Scientist: The target is a bacterial (2Fe-2S) ferredoxin domain-containing protein, possibly just one domain of it: MSVQFCIGGCCTRAGAREAYEALLDSLKEAGALGKVSVVPVDCVDMCSDAPVLRQLPDRKWARRVSPAWAARLGRDLAKDRRAR

The starting design is a 74-residue minibinder: SNHAEKLVELLKENIGLPEEDAKELKKMFEGRKPSDEELEKFVKKIQKKVKGKWSPDALAFIIRSLYKQIVDAN

Predicted structure:
């Protein structure tokens, strides 16, 4: 499964890189990094909601993603993932 | 080497990195990690060749974070 994480200019100014790294760190700690792919994406025209991410195949964007929220997401995704 | 191959495949897929530049980047990462200066020169060169309106700084971040993700995934 994949998480698209916006690393475009406005998301970066809103702290996206810190949240992106927190997500990766939590996935690594939980042993899920190879099972959950985190894909950086360019601007998705949601700057007032930045930082944003979505979990494919879901089209809904999570908004105002903090590092703490992203770390929690990583732990939650690890609990729900199985090897394919 | 296997990590470098995975990195360039992801970049071709996600940002449209041209094949010739992918070969250069693969060589850069084989057996050693590039310096910040080497990576900066590379991303400035490819900035106008890739999909999206990425700054050189953003491209450097993307390349480093994807490589780290590949290495850390085991």

Where do they meet?

Colleague: Mostly along the binder's fourth helix and the loop before it. The target offers a helical face bearing Arg17, Tyr20, Glu21, Leu24 and Lys28, a strand running through Val38, Pro40 and Val41, and loop residues Ile7, Leu33 and Asp42. Every structure here, like every rise, fall or tie, is computed rather than measured.

Scientist: The first mutant is K53L+D57K+F61E+Q69R. The binder's Lys53 backbone bonds to target Asp42, and its Asp57 pairs with target Arg17. Its Phe61 lies against target Ile7, Arg17, Tyr20 and Glu21, and its Gln69 meets target Leu24 and Val38. What happens?

Colleague: It ranks far lower, with no reliable docking. Putting charge in place of a well-surrounded ring and turning a salt bridge into repulsion could both hurt, but neither is isolated.

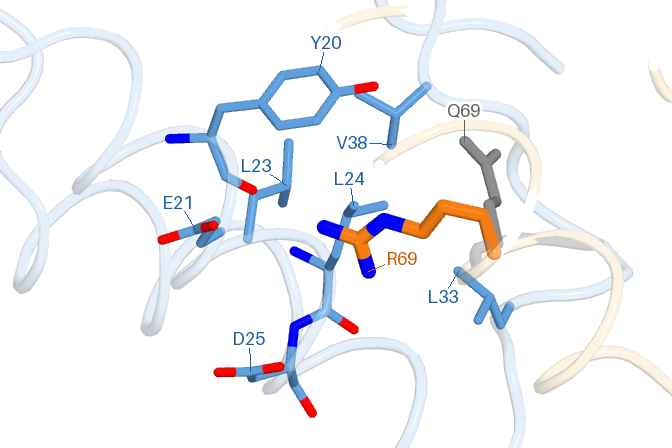
Q69R, overlaid on the earlier design's pose near target Leu24, Leu33 and Val38, with the old side chain gray, the new one orange and target residues blue. In every panel, a dashed line is a polar contact in that particular model; the discussion ignores those that don't recur across predictions.

Scientist: What about F61Y alone, on the ring touching target Ile7, Arg17, Tyr20 and Glu21?

Colleague: That ranks higher and becomes the parent sequence, the design on which further swaps are made. Tyrosine keeps those contacts and adds a hydrogen bond to target Glu21, probably gaining a polar partner without sacrificing the ring's fit.

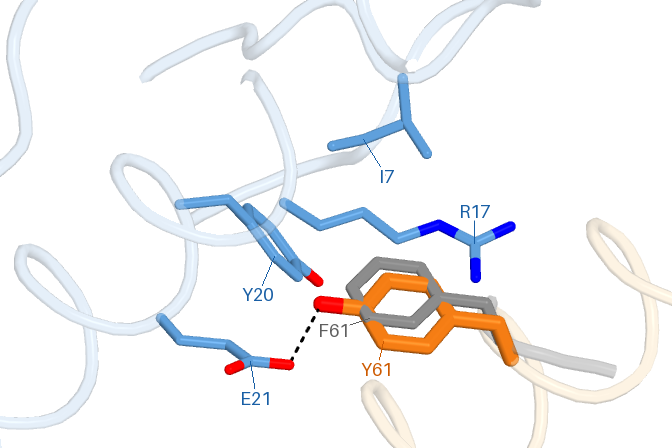
F61Y among target Ile7, Arg17, Tyr20 and Glu21.

Scientist: Next is K23E+A58N+S65T+L66Q. Binder Lys23 has no steady partner, Ala58 grazes target Arg17, Ser65 hydrogen-bonds to target Tyr20, and Leu66 rests on target Pro40.

Colleague: The mutant ranks higher, so all four swaps carry forward. Asn58 bonds to target Arg17 and the Ile7 backbone. Thr65 still touches target Tyr20, while Gln66 takes over the hydrogen bond and stays against Pro40. Binder Glu23 remains uninvolved, and Gln69 shifts from target Leu24 and Val38 to Leu33. The new amides plausibly help, since each can both donate and accept hydrogen bonds, but the gain belongs to the set.

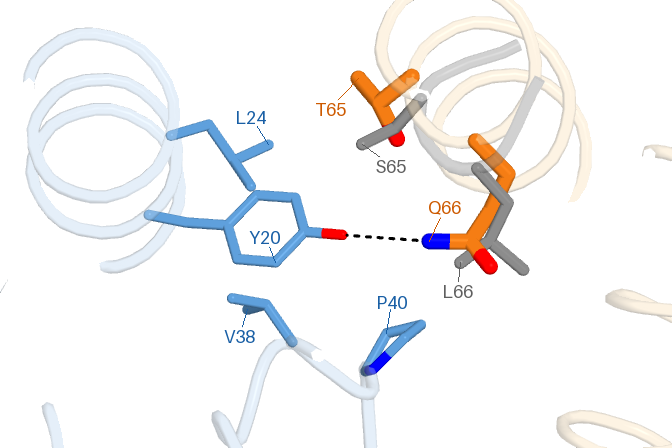
L66Q and S65T beside target Tyr20, Leu24, Val38 and Pro40.

Scientist: And W54H+D57Y+K68D? Trp54 covers target Ile7, Pro40, Val41 and Asp42, Asp57 pairs with target Arg17, and Lys68 sits near the similarly charged target Lys28.

Colleague: It ranks far lower, and its placement is uncertain. A smaller ring at 54 and the missing charge at 57 may outweigh any relief of repulsion at 68.

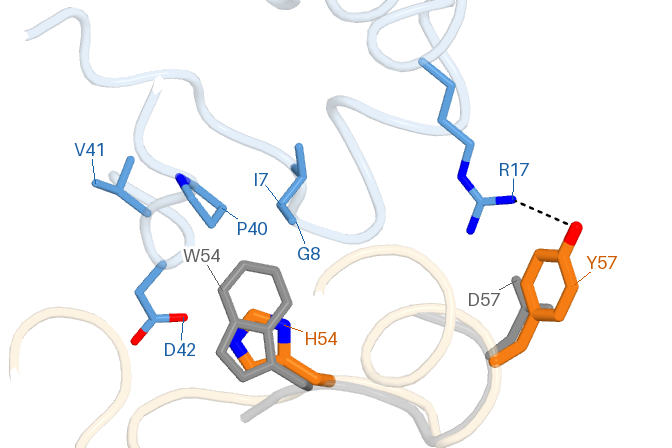
W54H and D57Y near target Ile7, Arg17, Pro40 and Asp42.

Scientist: Take Q47K+N58D+D72L. Gln47, in the binder's third helix, has no lasting target contact. Asn58 bonds to target Ile7 and Arg17, and Asp72 forms a salt bridge with target Lys28.

Colleague: This ranks far lower than the parent sequence. Asp58 gains a salt bridge to target Arg17 but loses the Ile7 backbone bond, perhaps because it lacks asparagine's donor group. Leu72 touches target Lys28 without pairing with its charge, and Lys47 finds no partner. Either loss could matter.

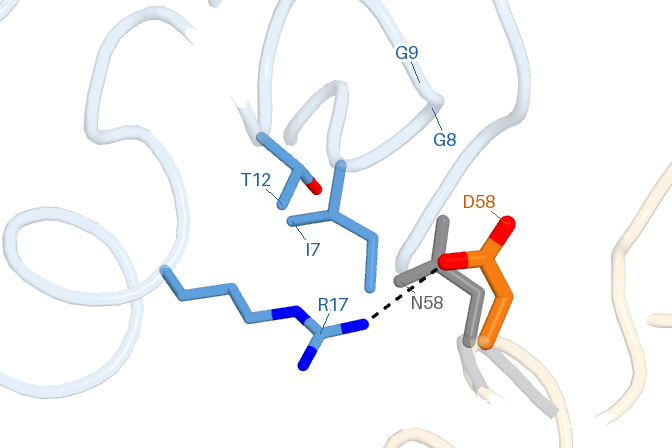
N58D beside target Ile7, Thr12 and Arg17.

Scientist: How about Y61V+I62V+D72N? Tyr61 spans target Ile7 and the helical face, Ile62 leans on target Pro40, and Asp72 pairs with target Lys28.

Colleague: Far lower, with no dependable arrangement of the two chains. The valines probably leave space unfilled, and asparagine cannot make a salt bridge.

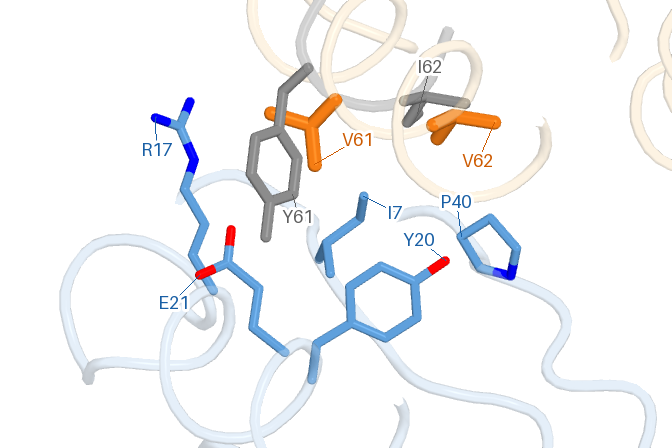
Y61V and I62V near target Ile7, Tyr20 and Pro40.

Scientist: Then D57G+Q66H+Q69M. Asp57 pairs with target Arg17, Gln66 meets target Tyr20 and Pro40, and Gln69 touches target Leu33.

Colleague: That also ranks far lower. Met69 reaches target Leu24 as well as Leu33, but Gly57 hardly meets Arg17, and His66 keeps Pro40 without bonding to Tyr20. The extra nonpolar contact apparently cannot offset the polar losses, and glycine may loosen the helix.

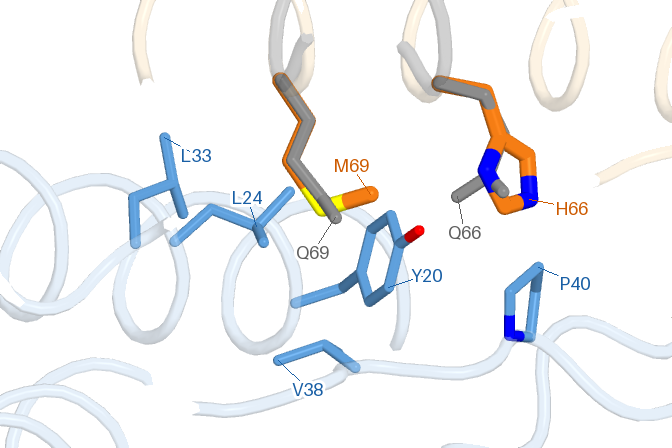
Q69M and Q66H beside target Tyr20, Leu24, Leu33 and Pro40.

Scientist: What does W54F do by itself? The loop tryptophan touches target Ile7, Pro40, Val41 and Asp42.

Colleague: It ranks lower. Phe54 retains target Val41 and Asp42 but loses Ile7 and Pro40. Reduced coverage is the likely cost in this background, even though Asn58 gains a hydrogen bond to target Thr12.

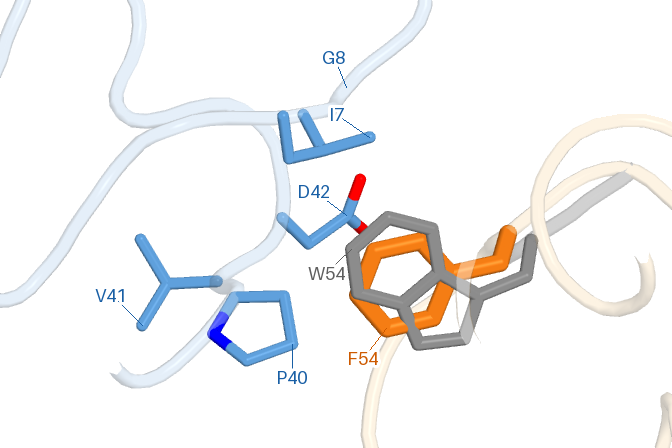
W54F with target Ile7, Pro40, Val41 and Asp42.

Scientist: Consider D57Y+I62M+Q66I+Q69R. On the target, the old residues contact Arg17, Pro40, both Tyr20 and Pro40, and Leu33, respectively.

Colleague: The mutant ranks far lower and has no trustworthy bound position. Tyr57 cannot supply the negative charge, nor Ile66 the side-chain hydrogen bond, though their share of the blame is conjecture.

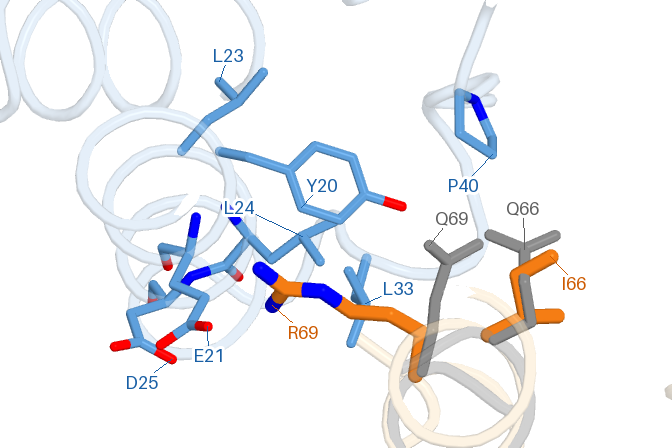
Q69R and Q66I, overlaid on the earlier design's pose near target Tyr20, Leu24, Leu33 and Pro40.

Scientist: And D57N+I62E+Q66N? Asp57 pairs with target Arg17, while Ile62 and Gln66 share target Pro40, with Gln66 also bonding to target Tyr20.

Colleague: It lands far lower, again without a credible complex. Glutamate probably suits the nonpolar proline ring poorly. Meanwhile, Asn57 is uncharged, and Asn66 may be too short to reach its partner.

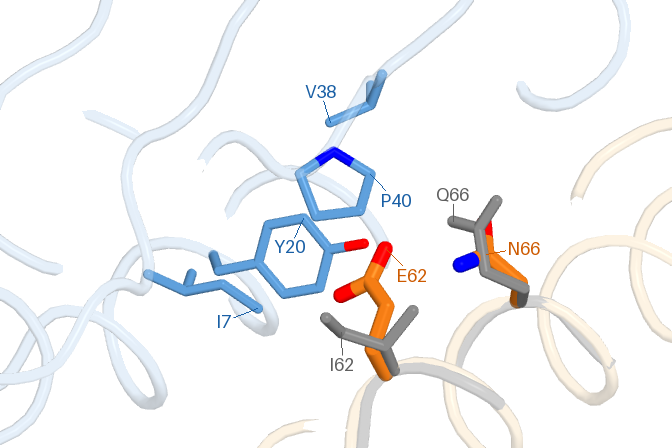
I62E and Q66N, overlaid on the earlier design's pose near target Tyr20, Val38 and Pro40.

Scientist: What of W54Y+T65F+D72W? Trp54 covers target Ile7 and Pro40 through Asp42, Thr65 touches target Tyr20, and Asp72 pairs with target Lys28.

Colleague: It ranks lower despite several new contacts. Tyr54 bonds to the target's Asp42 backbone, Phe65 adds target Glu21 and Leu24, Trp72 adds target Leu24 and Leu33, and Lys68 pairs with target Glu21. However, position 54 loses Pro40, Tyr61 no longer lies against Glu21, and both the Lys28 salt bridge and Gln66's bond to Tyr20 disappear. Added bulk seems a poor trade for those interactions.

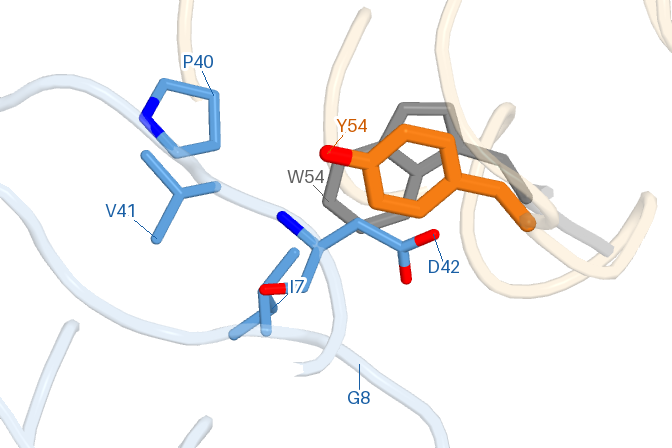
W54Y beside target Ile7, Pro40, Val41 and Asp42.

Scientist: Now N14H+Y61H+Q69R. Asn14, in the binder's first helix, touches target Val39. Tyr61 meets target Ile7, Arg17, Tyr20 and Glu21, and Gln69 meets target Leu33.

Colleague: This one ranks far lower. His61 keeps the bond to target Glu21 but loses Ile7, suggesting that the bond alone is insufficient. Binder His14 retains Val39, Arg69 adds target Leu24, and Thr65 and Gln66 gain hydrogen bonds, so the contacts explain the drop only partly.

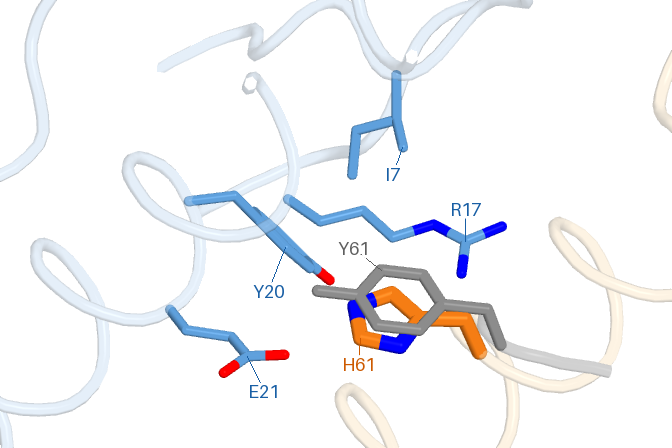
Y61H among target Ile7, Arg17, Tyr20 and Glu21.

Scientist: And Y61M alone, replacing that same ring and its bond to target Glu21?

Colleague: It ranks far lower. Methionine touches the same neighbors without the bond. Binder Asn14 loses target Val39, Gln66 loses target Pro40, and Asp57's salt bridge goes, although Asn58 and Thr65 gain contacts. A flexible chain probably seats the helix less well than a flat, six-membered ring.

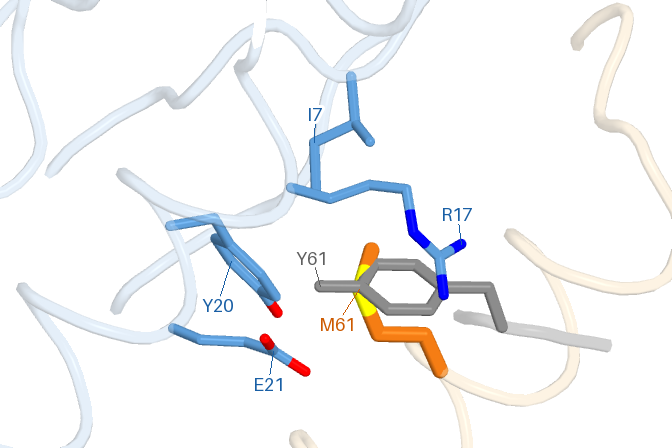
Y61M with target Ile7, Arg17, Tyr20 and Glu21.

Scientist: How does N58Q+Y61R+D72E+A73L fare? Asn58 bonds to target Ile7 and Arg17, Tyr61 occupies its site by target Tyr20, Asp72 pairs with target Lys28, and Ala73 touches target Leu33.

Colleague: Far lower, with the docking unresolved. Arg61 would bring positive charge near target Arg17, and the other swaps all lengthen side chains that may already fit.

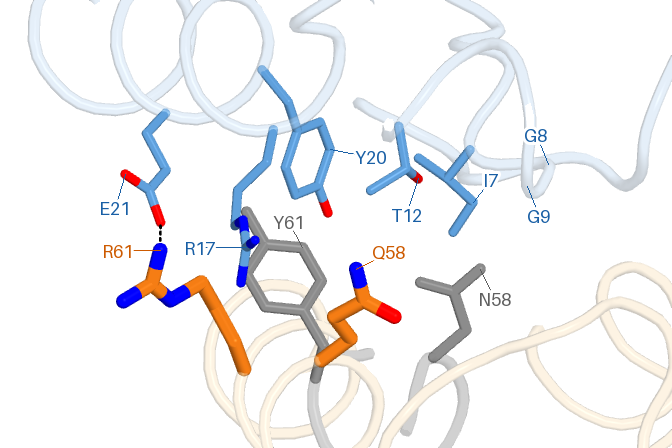
Y61R and N58Q near target Ile7, Thr12, Arg17 and Glu21.

Scientist: Next comes W54F+Y61F+K68R. Trp54 covers target Ile7 and Pro40 through Asp42, Tyr61 bonds to target Glu21, and Lys68 sits near target Lys28.

Colleague: It ranks higher and becomes the parent sequence. Arg68 lies against target Leu24 and forms a salt bridge with Asp25, no longer close to Lys28. Phe61 keeps the ring contacts without the hydrogen bond, and Phe54 touches only target Val41 and Asp42. Asn58 and Thr65 gain contacts, while Asp57 loses its salt bridge and Gln69 leaves target Leu33. Since W54F alone ranks lower and Y61F undoes an earlier gain, K68R is a plausible driver, but it is never tested alone.

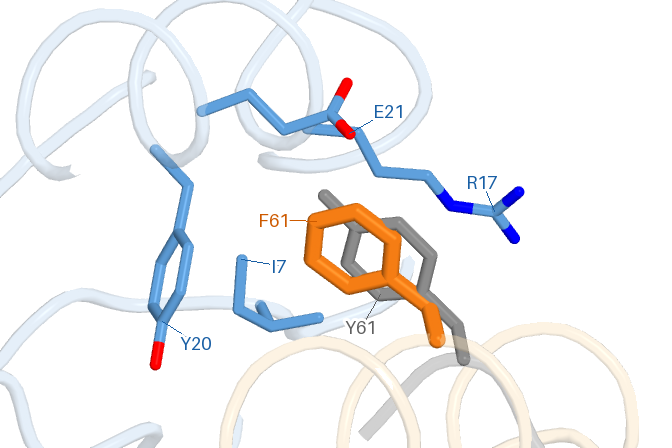
Y61F among target Ile7, Arg17, Tyr20 and Glu21.

Scientist: From there, what about I62K? Ile62 rests against target Pro40.

Colleague: That ranks far lower. Lys62 still touches Pro40 and even bonds to its backbone, and Asp57's salt bridge returns. But Gln66 loses its bonds to target Tyr20 and the Val38 backbone, and Thr65 leaves target Leu24. Accommodating a long, charged side chain here probably disturbs its neighbors.

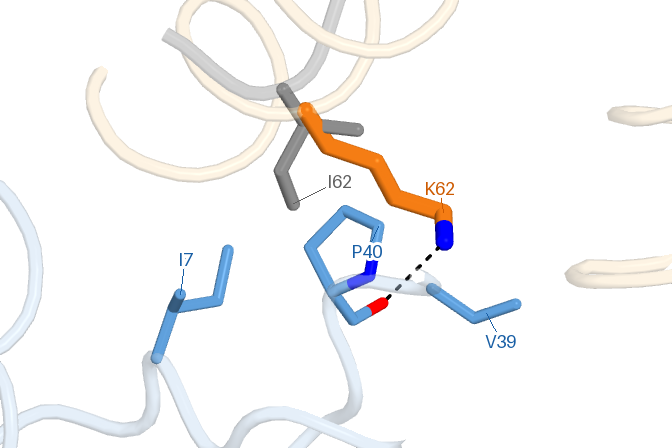
I62K beside target Ile7, Val39 and Pro40.

Scientist: And N14I+R68K+A73L? Binder Asn14 touches target Val39, Arg68 meets target Leu24 and Asp25, and Ala73 touches target Leu33.

Colleague: The mutant ranks far lower. Lys68 keeps the Asp25 salt bridge, but loses Leu24 and sits near target Lys28 again, so charge alone may not suffice. Binder Ile14 moves to target Pro40, Leu73 adds target Gly34, and Thr65 and Gln66 lose contacts. Any of the swaps could contribute.

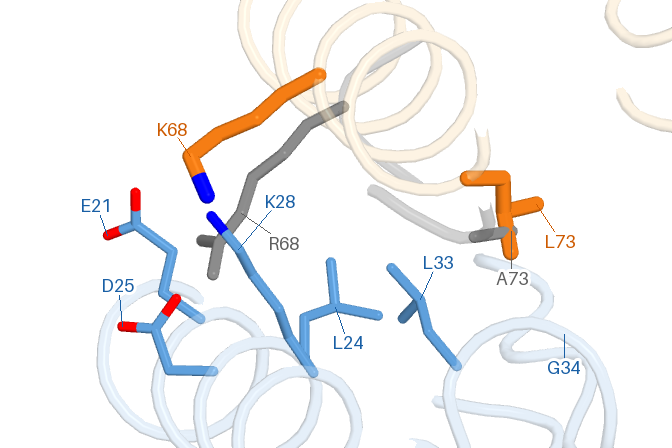
R68K and A73L near target Leu24, Asp25, Lys28 and Leu33.

Scientist: What about D57L+Q66L+D72N? Asp57 now only brushes target Arg17. Gln66 engages target Tyr20, Val38 and Pro40, and Asp72 meets target Lys28 and Leu33.

Colleague: It ranks far lower, and no convincing complex emerges. Removing Gln66's hydrogen-bonding group and Asp72's charge is a reasonable explanation, though the effects cannot be separated.

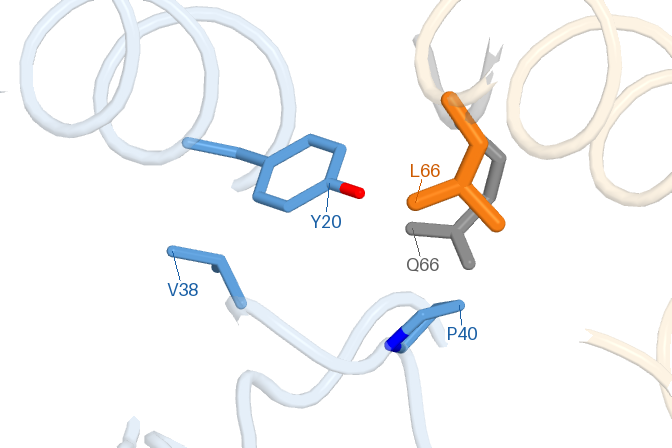
Q66L beside target Tyr20, Val38 and Pro40.

Scientist: Which design is best overall?

Colleague: The one carrying K23E+W54F+A58N+S65T+L66Q+K68R, with position 61 back at phenylalanine. It ranks far higher than the start, and its interface is predicted with confidence: SNHAEKLVELLKENIGLPEEDAEELKKMFEGRKPSDEELEKFVKKIQKKVKGKFSPDNLAFIIRTQYRQIVDAN

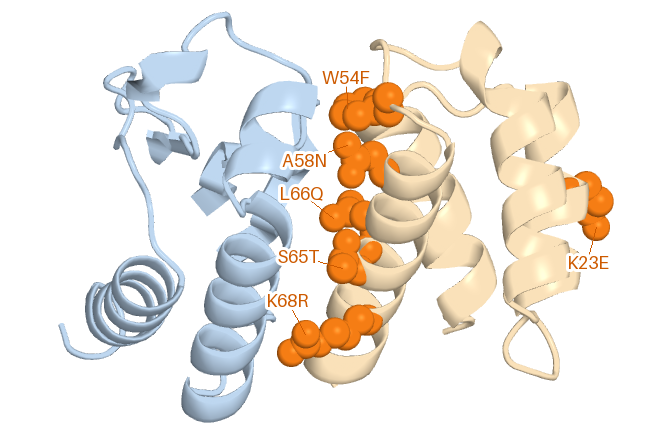
The whole final complex, with the target pale blue, the binder pale orange and side chains that differ from the start as orange spheres.

Scientist: So what does this target want from a binder?

Colleague: The predictions favor a helix with a nonpolar center: phenylalanine or tyrosine at 61 against target Ile7 and Tyr20, and isoleucine at 62 on target Pro40. Single swaps support those choices most directly. An aromatic residue at loop position 54 covers target Val41 and Asp42; tryptophan beats phenylalanine in isolation, although the best design carries the latter.

Combined swaps point to polar residues around that center. Asn58 bonds to target Ile7, Thr12 and Arg17, and Gln66 to target Tyr20 and the Val38 backbone, which Gln69 also reaches. Arg68 and Asp72 complement target Asp25 and Lys28, while compact Thr65 and Ala73 fit against target Leu24 and Leu33, respectively. The Asp57 salt bridge appears dispensable, since the best design lacks it.

The predictions disfavor charge at 61 or 62 and giving up the six-membered ring at 61. Every mutant replacing Gln66 or Asp72 also ranks lower, though always with other swaps, and extra contacts do not reliably make up for disturbing the existing fit.